# A nanobody against a TIGR04076 family protein from Nostoc

A tryptophan on a strand of this TIGR04076 family protein from Nostoc offered a binder a broad, flat ring to lean against. Tyrosines and aliphatic side chains continued the surface, with charged residues nearby. Every structure and change in binding described here was computed, and none was measured.

Target sequence: MGTIKDIQNGDLKCYVTVVDEKGKLYEGVGATFEVCKPEKYVNKKVKMSYGLENVSDCQSSEPCGKTIEEWLITNIEIQE

Starting nanobody sequence: EVQLVESGGGLVQAGGSLRLSCVASGIDFDDFLNAWYRQPPGNERDWVATITSGDTYYADSVKGRFTVSRDNAKNTLYLQMNSLEPEDTATYYCWDLMRNIWGQGTLVTVSS

Numbering runs sequentially along each chain and follows no antibody scheme. At the start, the tryptophan, target Trp71, met side chains from the nanobody's framework and all of its CDR loops. Each variant was built on the best design so far and compared with it.

## The surface around target Trp71 and Tyr50

The first variant combined G26Q, D28F and L97A, and predicted affinity decreased. Binder Leu97, in CDR3, had rested against target Tyr50 and Trp71. In CDR1, Gly26 had only grazed target Lys24, and Asp28 had no lasting partner. The variant could not be placed reliably. Alanine's shorter reach may have left the rings uncovered, though the other swaps could have contributed.

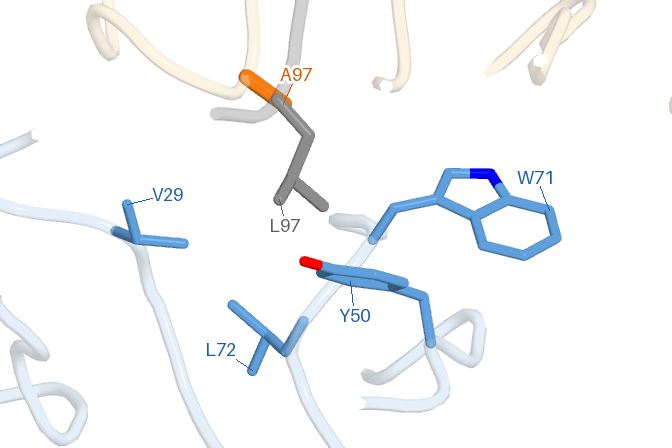
The L97A swap beside target Val29, Tyr50, Trp71 and Leu72, with the old side chain gray, the new one orange and target residues blue. Dashes in these pictures mark polar contacts in a single prediction; the description keeps to bonds found in a majority of the models.

L97P, made alone, scored below the starting design. The model found no dependable arrangement to replace the one in which Leu97 met target Tyr50 and Trp71. Proline is nonpolar, but its ring curls back onto the backbone, so it probably lacked reach and may also have bent CDR3.

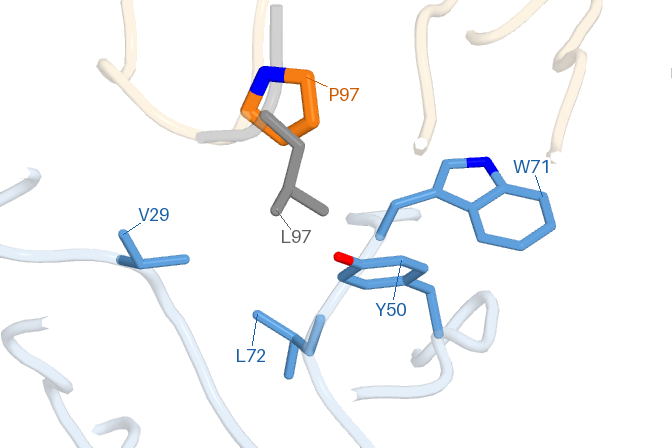
L97P, laid onto the earlier design's pose, with target Val29, Tyr50, Trp71 and Leu72.

A variant carrying G26D, L97S and R99K came out behind in the prediction. Binder Arg99, in CDR3, had lain against target Tyr26, near the like charge of Lys24. Lysine kept that charge, Asp26 added an acid to CDR1, and serine replaced a greasy side chain with a small polar one. The pose became uncertain, and the swaps' effects could not be separated.

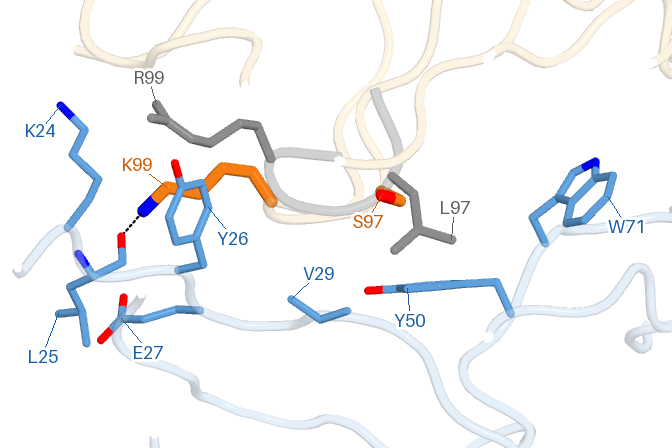
L97S and R99K, with target residues including Lys24, Tyr26, Tyr50 and Trp71.

With I27M, T50I and L97F together, predicted affinity increased greatly. Binder Phe97 kept leucine's partners, target Tyr50 and Trp71, and also reached Val29, Leu72 and Ile73. In CDR2, Ile50 still lay against Trp71 but gave up threonine's hydrogen bond to it. Position 27 made no consistent contact before or after.

The nanobody also shifted. Binder Tyr37 lost its hydrogen bond to the backbone of target Glu69, Tyr57 left Trp71, and Glu44 moved away from the like charge of target Asp57. In CDR1, Asp31 and Phe32 engaged target Met1, while Asp30 came near target Asp20. The phenyl ring's wider coverage was a plausible source of the gain, though no swap was isolated. All three were carried forward.

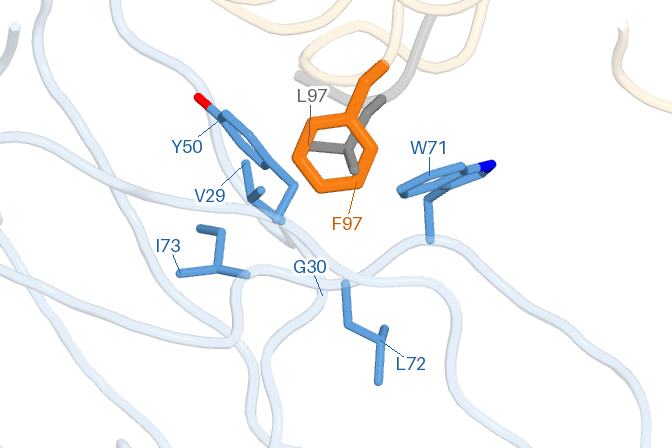
L97F among target Val29, Gly30, Tyr50, Trp71, Leu72 and Ile73.

L33Q made the nanobody much less likely to bind, by the model. Leu33, in CDR1, had sat against target Tyr50 and Trp71, and with glutamine no trustworthy pose emerged. An amide needs hydrogen-bond partners when shielded from water, which this aromatic surface probably supplied poorly.

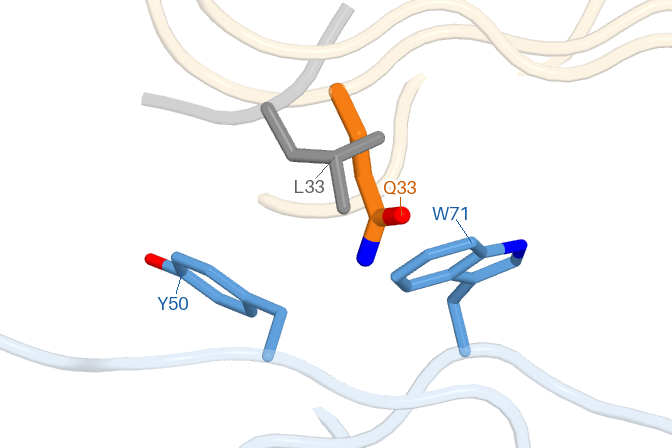
L33Q next to target Tyr50 and Trp71.

## The Met1 patch and the neighboring aromatic surface

The combination D31L, F32V and R99K scored far below the best design so far. Binder Asp31 had hydrogen-bonded to the backbone of target Met1, which leucine's side chain cannot do. Phe32 had spread across target Met1, Asp20, Tyr26 and Met48, a wide span for valine. Lys99 replaced the arginine beside Tyr26. Without a reliable pose, the loss could not be assigned to any one swap.

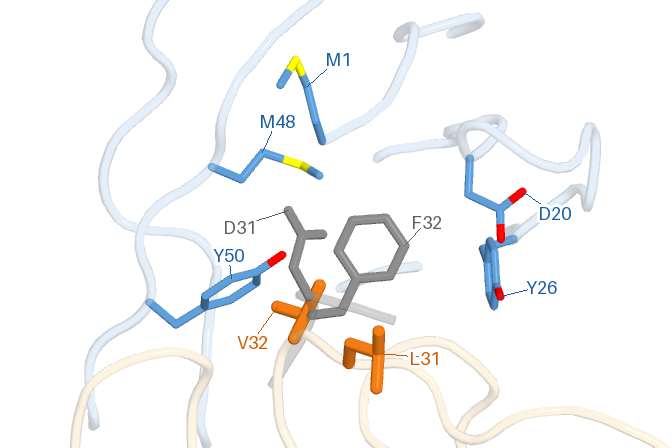
F32V and D31L with target Met1, Asp20, Tyr26, Met48 and Tyr50.

Predicted affinity decreased sharply with F97I. Binder Phe97 had covered target Val29, Tyr50, Trp71, Leu72 and Ile73, whereas the isoleucine variant had no settled position. Isoleucine is strongly hydrophobic but smaller and branched near the backbone, so size and shape apparently mattered as well as greasiness.

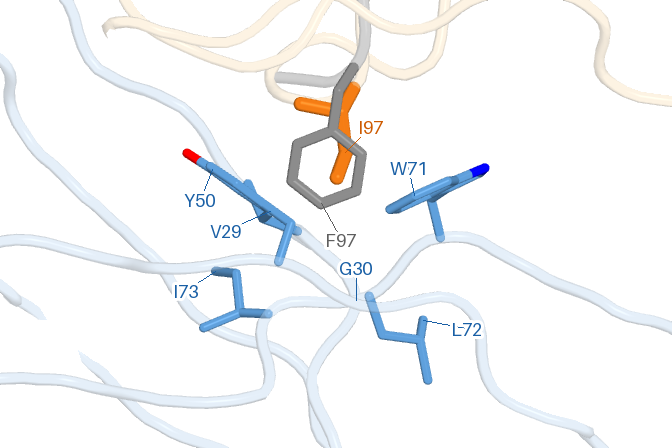
F97I with target Val29, Gly30, Tyr50, Trp71, Leu72 and Ile73.

D31K, F32V and R99P together came out far behind in the prediction. Lysine reversed the charge of the binder residue that had bonded to target Met1, valine removed the ring at 32, and proline replaced the long side chain lying on target Tyr26. The complex could not be modelled with confidence. F32V had now appeared in two large losses, but always alongside swaps at 31 and 99.

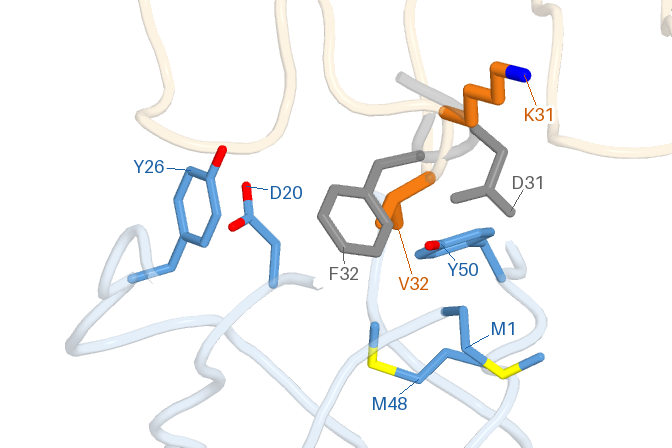
F32V and D31K, laid onto the earlier design's pose, with target Met1, Asp20, Tyr26, Met48 and Tyr50.

F97G also scored far below the best design so far. Glycine removed the whole side chain that had bridged target Val29, Tyr50, Trp71, Leu72 and Ile73, and no convincing pose remained. Together with F97I, this supported a central role for the phenyl ring, although glycine may also have loosened CDR3.

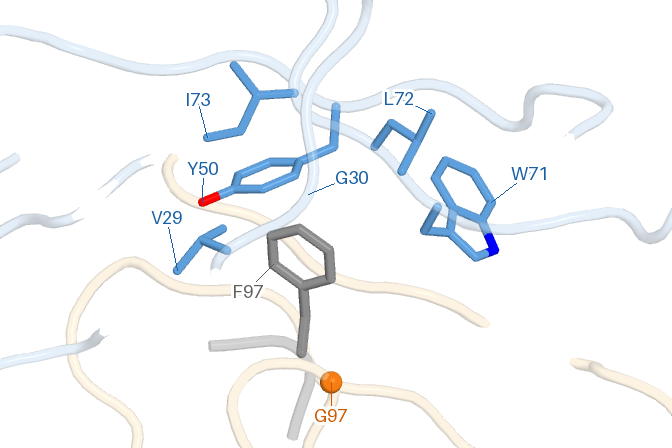
F97G with target Val29, Gly30, Tyr50, Trp71, Leu72 and Ile73.

The single swap D31N decreased predicted affinity. Binder Asp31 had bonded to the backbone of target Met1, while asparagine held no consistent contact. The two are almost the same size, so the difference probably lay in the carboxylate, a stronger hydrogen-bond acceptor than a neutral amide.

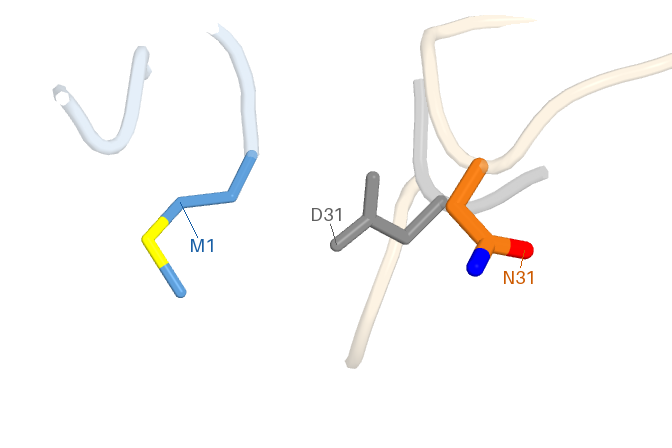
D31N near target Met1.

D30S came out ahead in the prediction. Binder Asp30 had sat near target Asp20, bringing negative charges together, and serine made no lasting contact at all. The gain most likely came from relieving that repulsion, which required no new bond. Ser30 joined the best design so far.

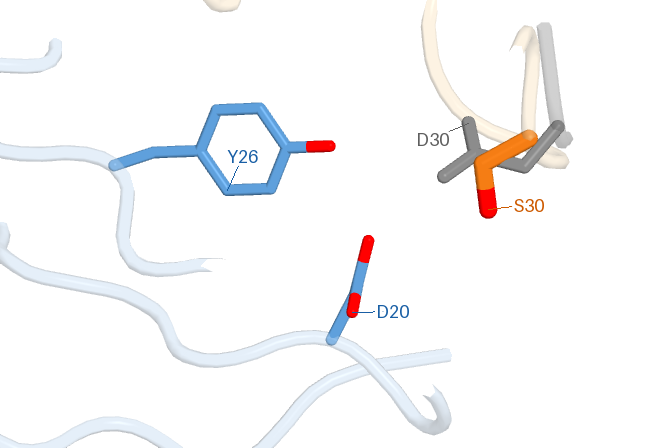
D30S near target Asp20 and Tyr26.

F32Y left predicted affinity about the same. Binder Tyr32 covered target Met1, Asp20, Tyr26 and Met48 as phenylalanine had. It added a hydrogen bond to the Met1 backbone, but binder Asp31 lost its own bond there, so the exchange may have cancelled out. Phe32 was retained.

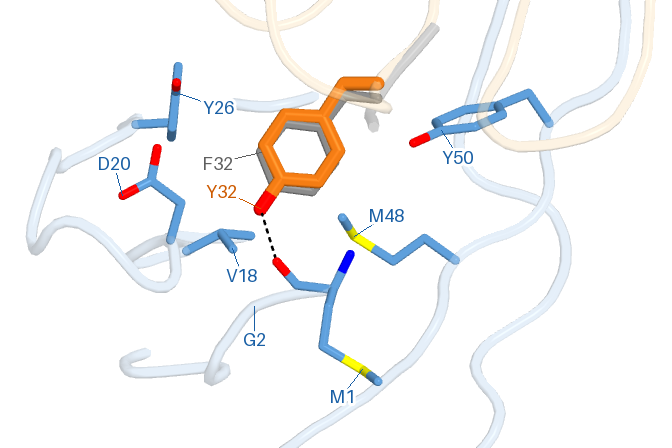
F32Y with target residues including Met1, Asp20, Tyr26 and Met48.

## The Tyr26 region and the charged rim

A variant with D28N, I50V and R99K scored about level with the best design so far. Binder Asp28 had by now formed a salt bridge with target Lys22, whereas asparagine only brushed Lys22, Lys24 and Tyr26. Val50 stayed against target Trp71. Lys99 remained on Tyr26 without arginine's hydrogen bond. In the framework, Trp47 gained contact with target Leu52, and Tyr37 lost a hydrogen bond to Trp71. These polar links seemed dispensable here, unless opposing effects hid their value. The swaps were not kept.

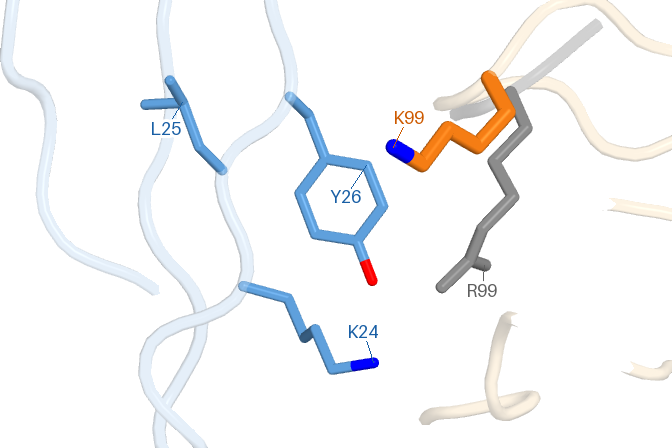
R99K beside target Lys24, Leu25 and Tyr26.

With F32Q, L33M and M98G, the model found binding far less likely. Binder Met98, in CDR3, had lain across target Val18, Tyr26, Val29 and Met48, and glycine offered nothing in its place. Glutamine replaced the ring at 32, and flexible methionine replaced the leucine against target Tyr50 and Trp71. No dependable pose resulted. Several nonpolar contacts were disturbed at once, leaving each swap's share unknown.

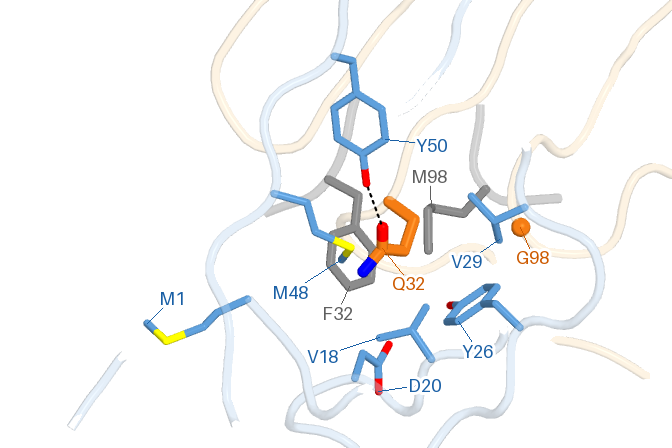
F32Q and M98G with target residues including Met1, Val18, Tyr26, Val29 and Met48.

F32K alone caused a large decrease in predicted affinity. Binder Phe32 had covered target Met1, Asp20, Tyr26 and Met48, and the lysine variant could not be positioned reliably. Lysine might in principle have paired with Asp20, but the patch appeared to need a broad ring, consistent with its tolerance of tyrosine.

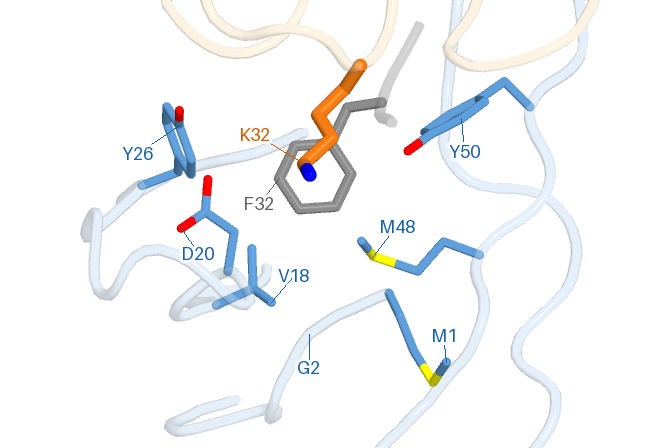
F32K with target residues including Met1, Asp20, Tyr26 and Met48.

R99G scored above the best design so far. Binder Arg99 had leaned on target Tyr26 and hydrogen-bonded to it, while glycine hardly reached it. Meanwhile, binder Met27 settled against target Lys24, and Asp28 against Lys22. Removing a bulky positive side chain near these lysines may have let CDR1 sit closer, outweighing the lost contacts. Gly99 was carried forward.

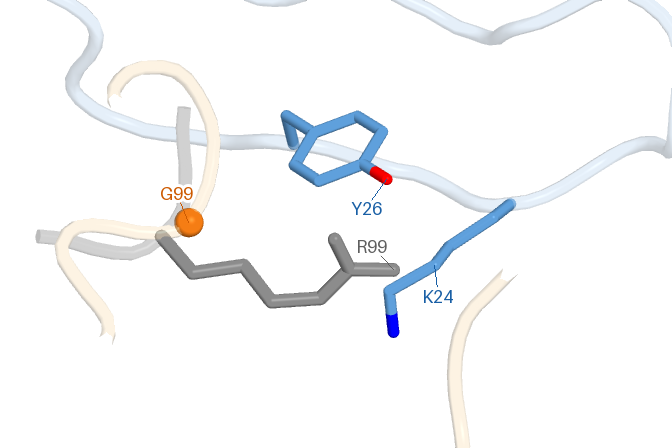
R99G near target Lys24 and Tyr26.

D31E, S53E and G99R together came out far behind in the prediction. Binder Glu31 kept the hydrogen bond to the backbone of target Met1 but approached the like charge of target Glu21. In CDR2, Glu53 also bonded to that backbone, where serine had no regular partner. Arg99 regained its contacts with target Tyr26 but sat near the positive Lys24, and the close fit of binder Met27 and Asp28 against the lysines was lost. Repulsion and poorer packing plausibly outweighed the added hydrogen bonds.

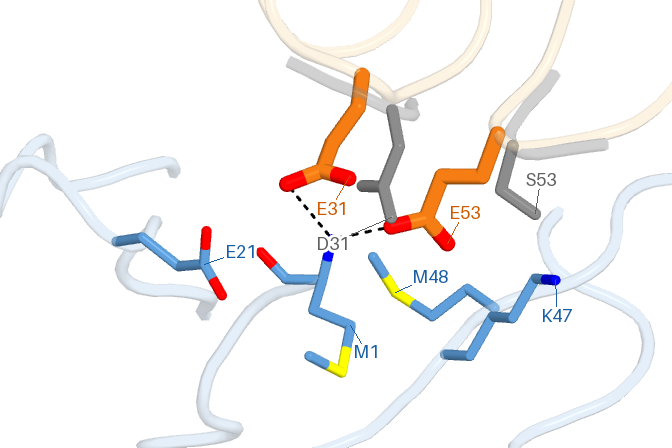
D31E and S53E with target Met1, Glu21, Lys47 and Met48.

Predicted affinity decreased steeply with D28T, D31E and S53E. Binder Thr28 still touched target Lys22 but could not form aspartate's salt bridge. Glu31 had no stable hold on target Met1, and Glu53 only skimmed Met1 and Lys47. A large loss had now occurred with both arginine and glycine at 99, casting suspicion on the shared glutamates, though neither was tested alone.

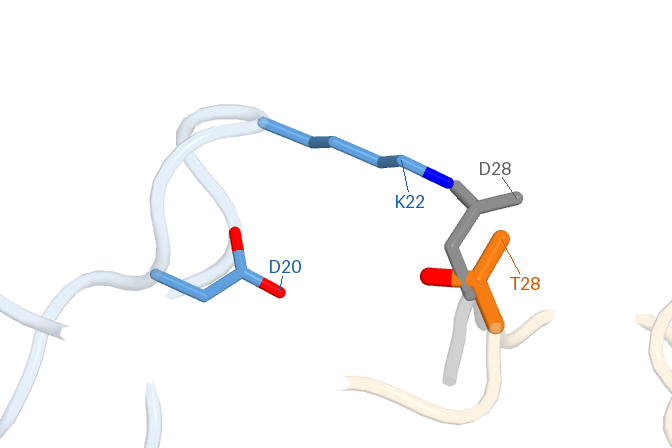
D28T beside target Asp20 and Lys22.

## What the target wants from a binder

The best design overall carried I27M, D30S, T50I, L97F and R99G. It scored far above the start, and its interface was predicted with confidence.

Its sequence: EVQLVESGGGLVQAGGSLRLSCVASGMDFSDFLNAWYRQPPGNERDWVAIITSGDTYYADSVKGRFTVSRDNAKNTLYLQMNSLEPEDTATYYCWDFMGNIWGQGTLVTVSS

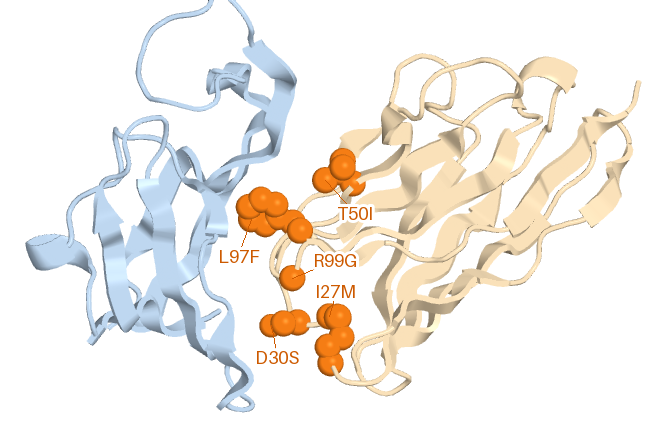
The whole final complex, with the target pale blue, the binder pale orange and side chains that differ from the start as orange spheres.

The predictions favored broad nonpolar coverage of target Trp71 and Tyr50. Binder position 97 did best with phenylalanine, which also reached target Val29, Leu72 and Ile73, and position 33 preferred leucine to glutamine. Binder Trp47, Ile50 and Trp95 surrounded Trp71, and Tyr37 hydrogen-bonded to it. Binder Met98 covered target Val18, Tyr26 and Val29, although its contribution was never isolated.

Near target Met1, the model favored an aromatic ring at binder position 32, either phenylalanine or tyrosine, and aspartate at 31 to bond to the backbone. Along the charged rim, it preferred neutral serine at 30 and glycine at 99, with binder Met27 against target Lys24. Binder Asp28 paired with target Lys22, though the evidence for needing that salt bridge was mixed.

The predictions argued against shrinking the ring at 97, putting lysine at 32 or glutamine at 33, introducing glutamates at 31 and 53 together, and placing an acid next to target Asp20. Extra hydrogen bonds alone did not ensure higher predicted affinity.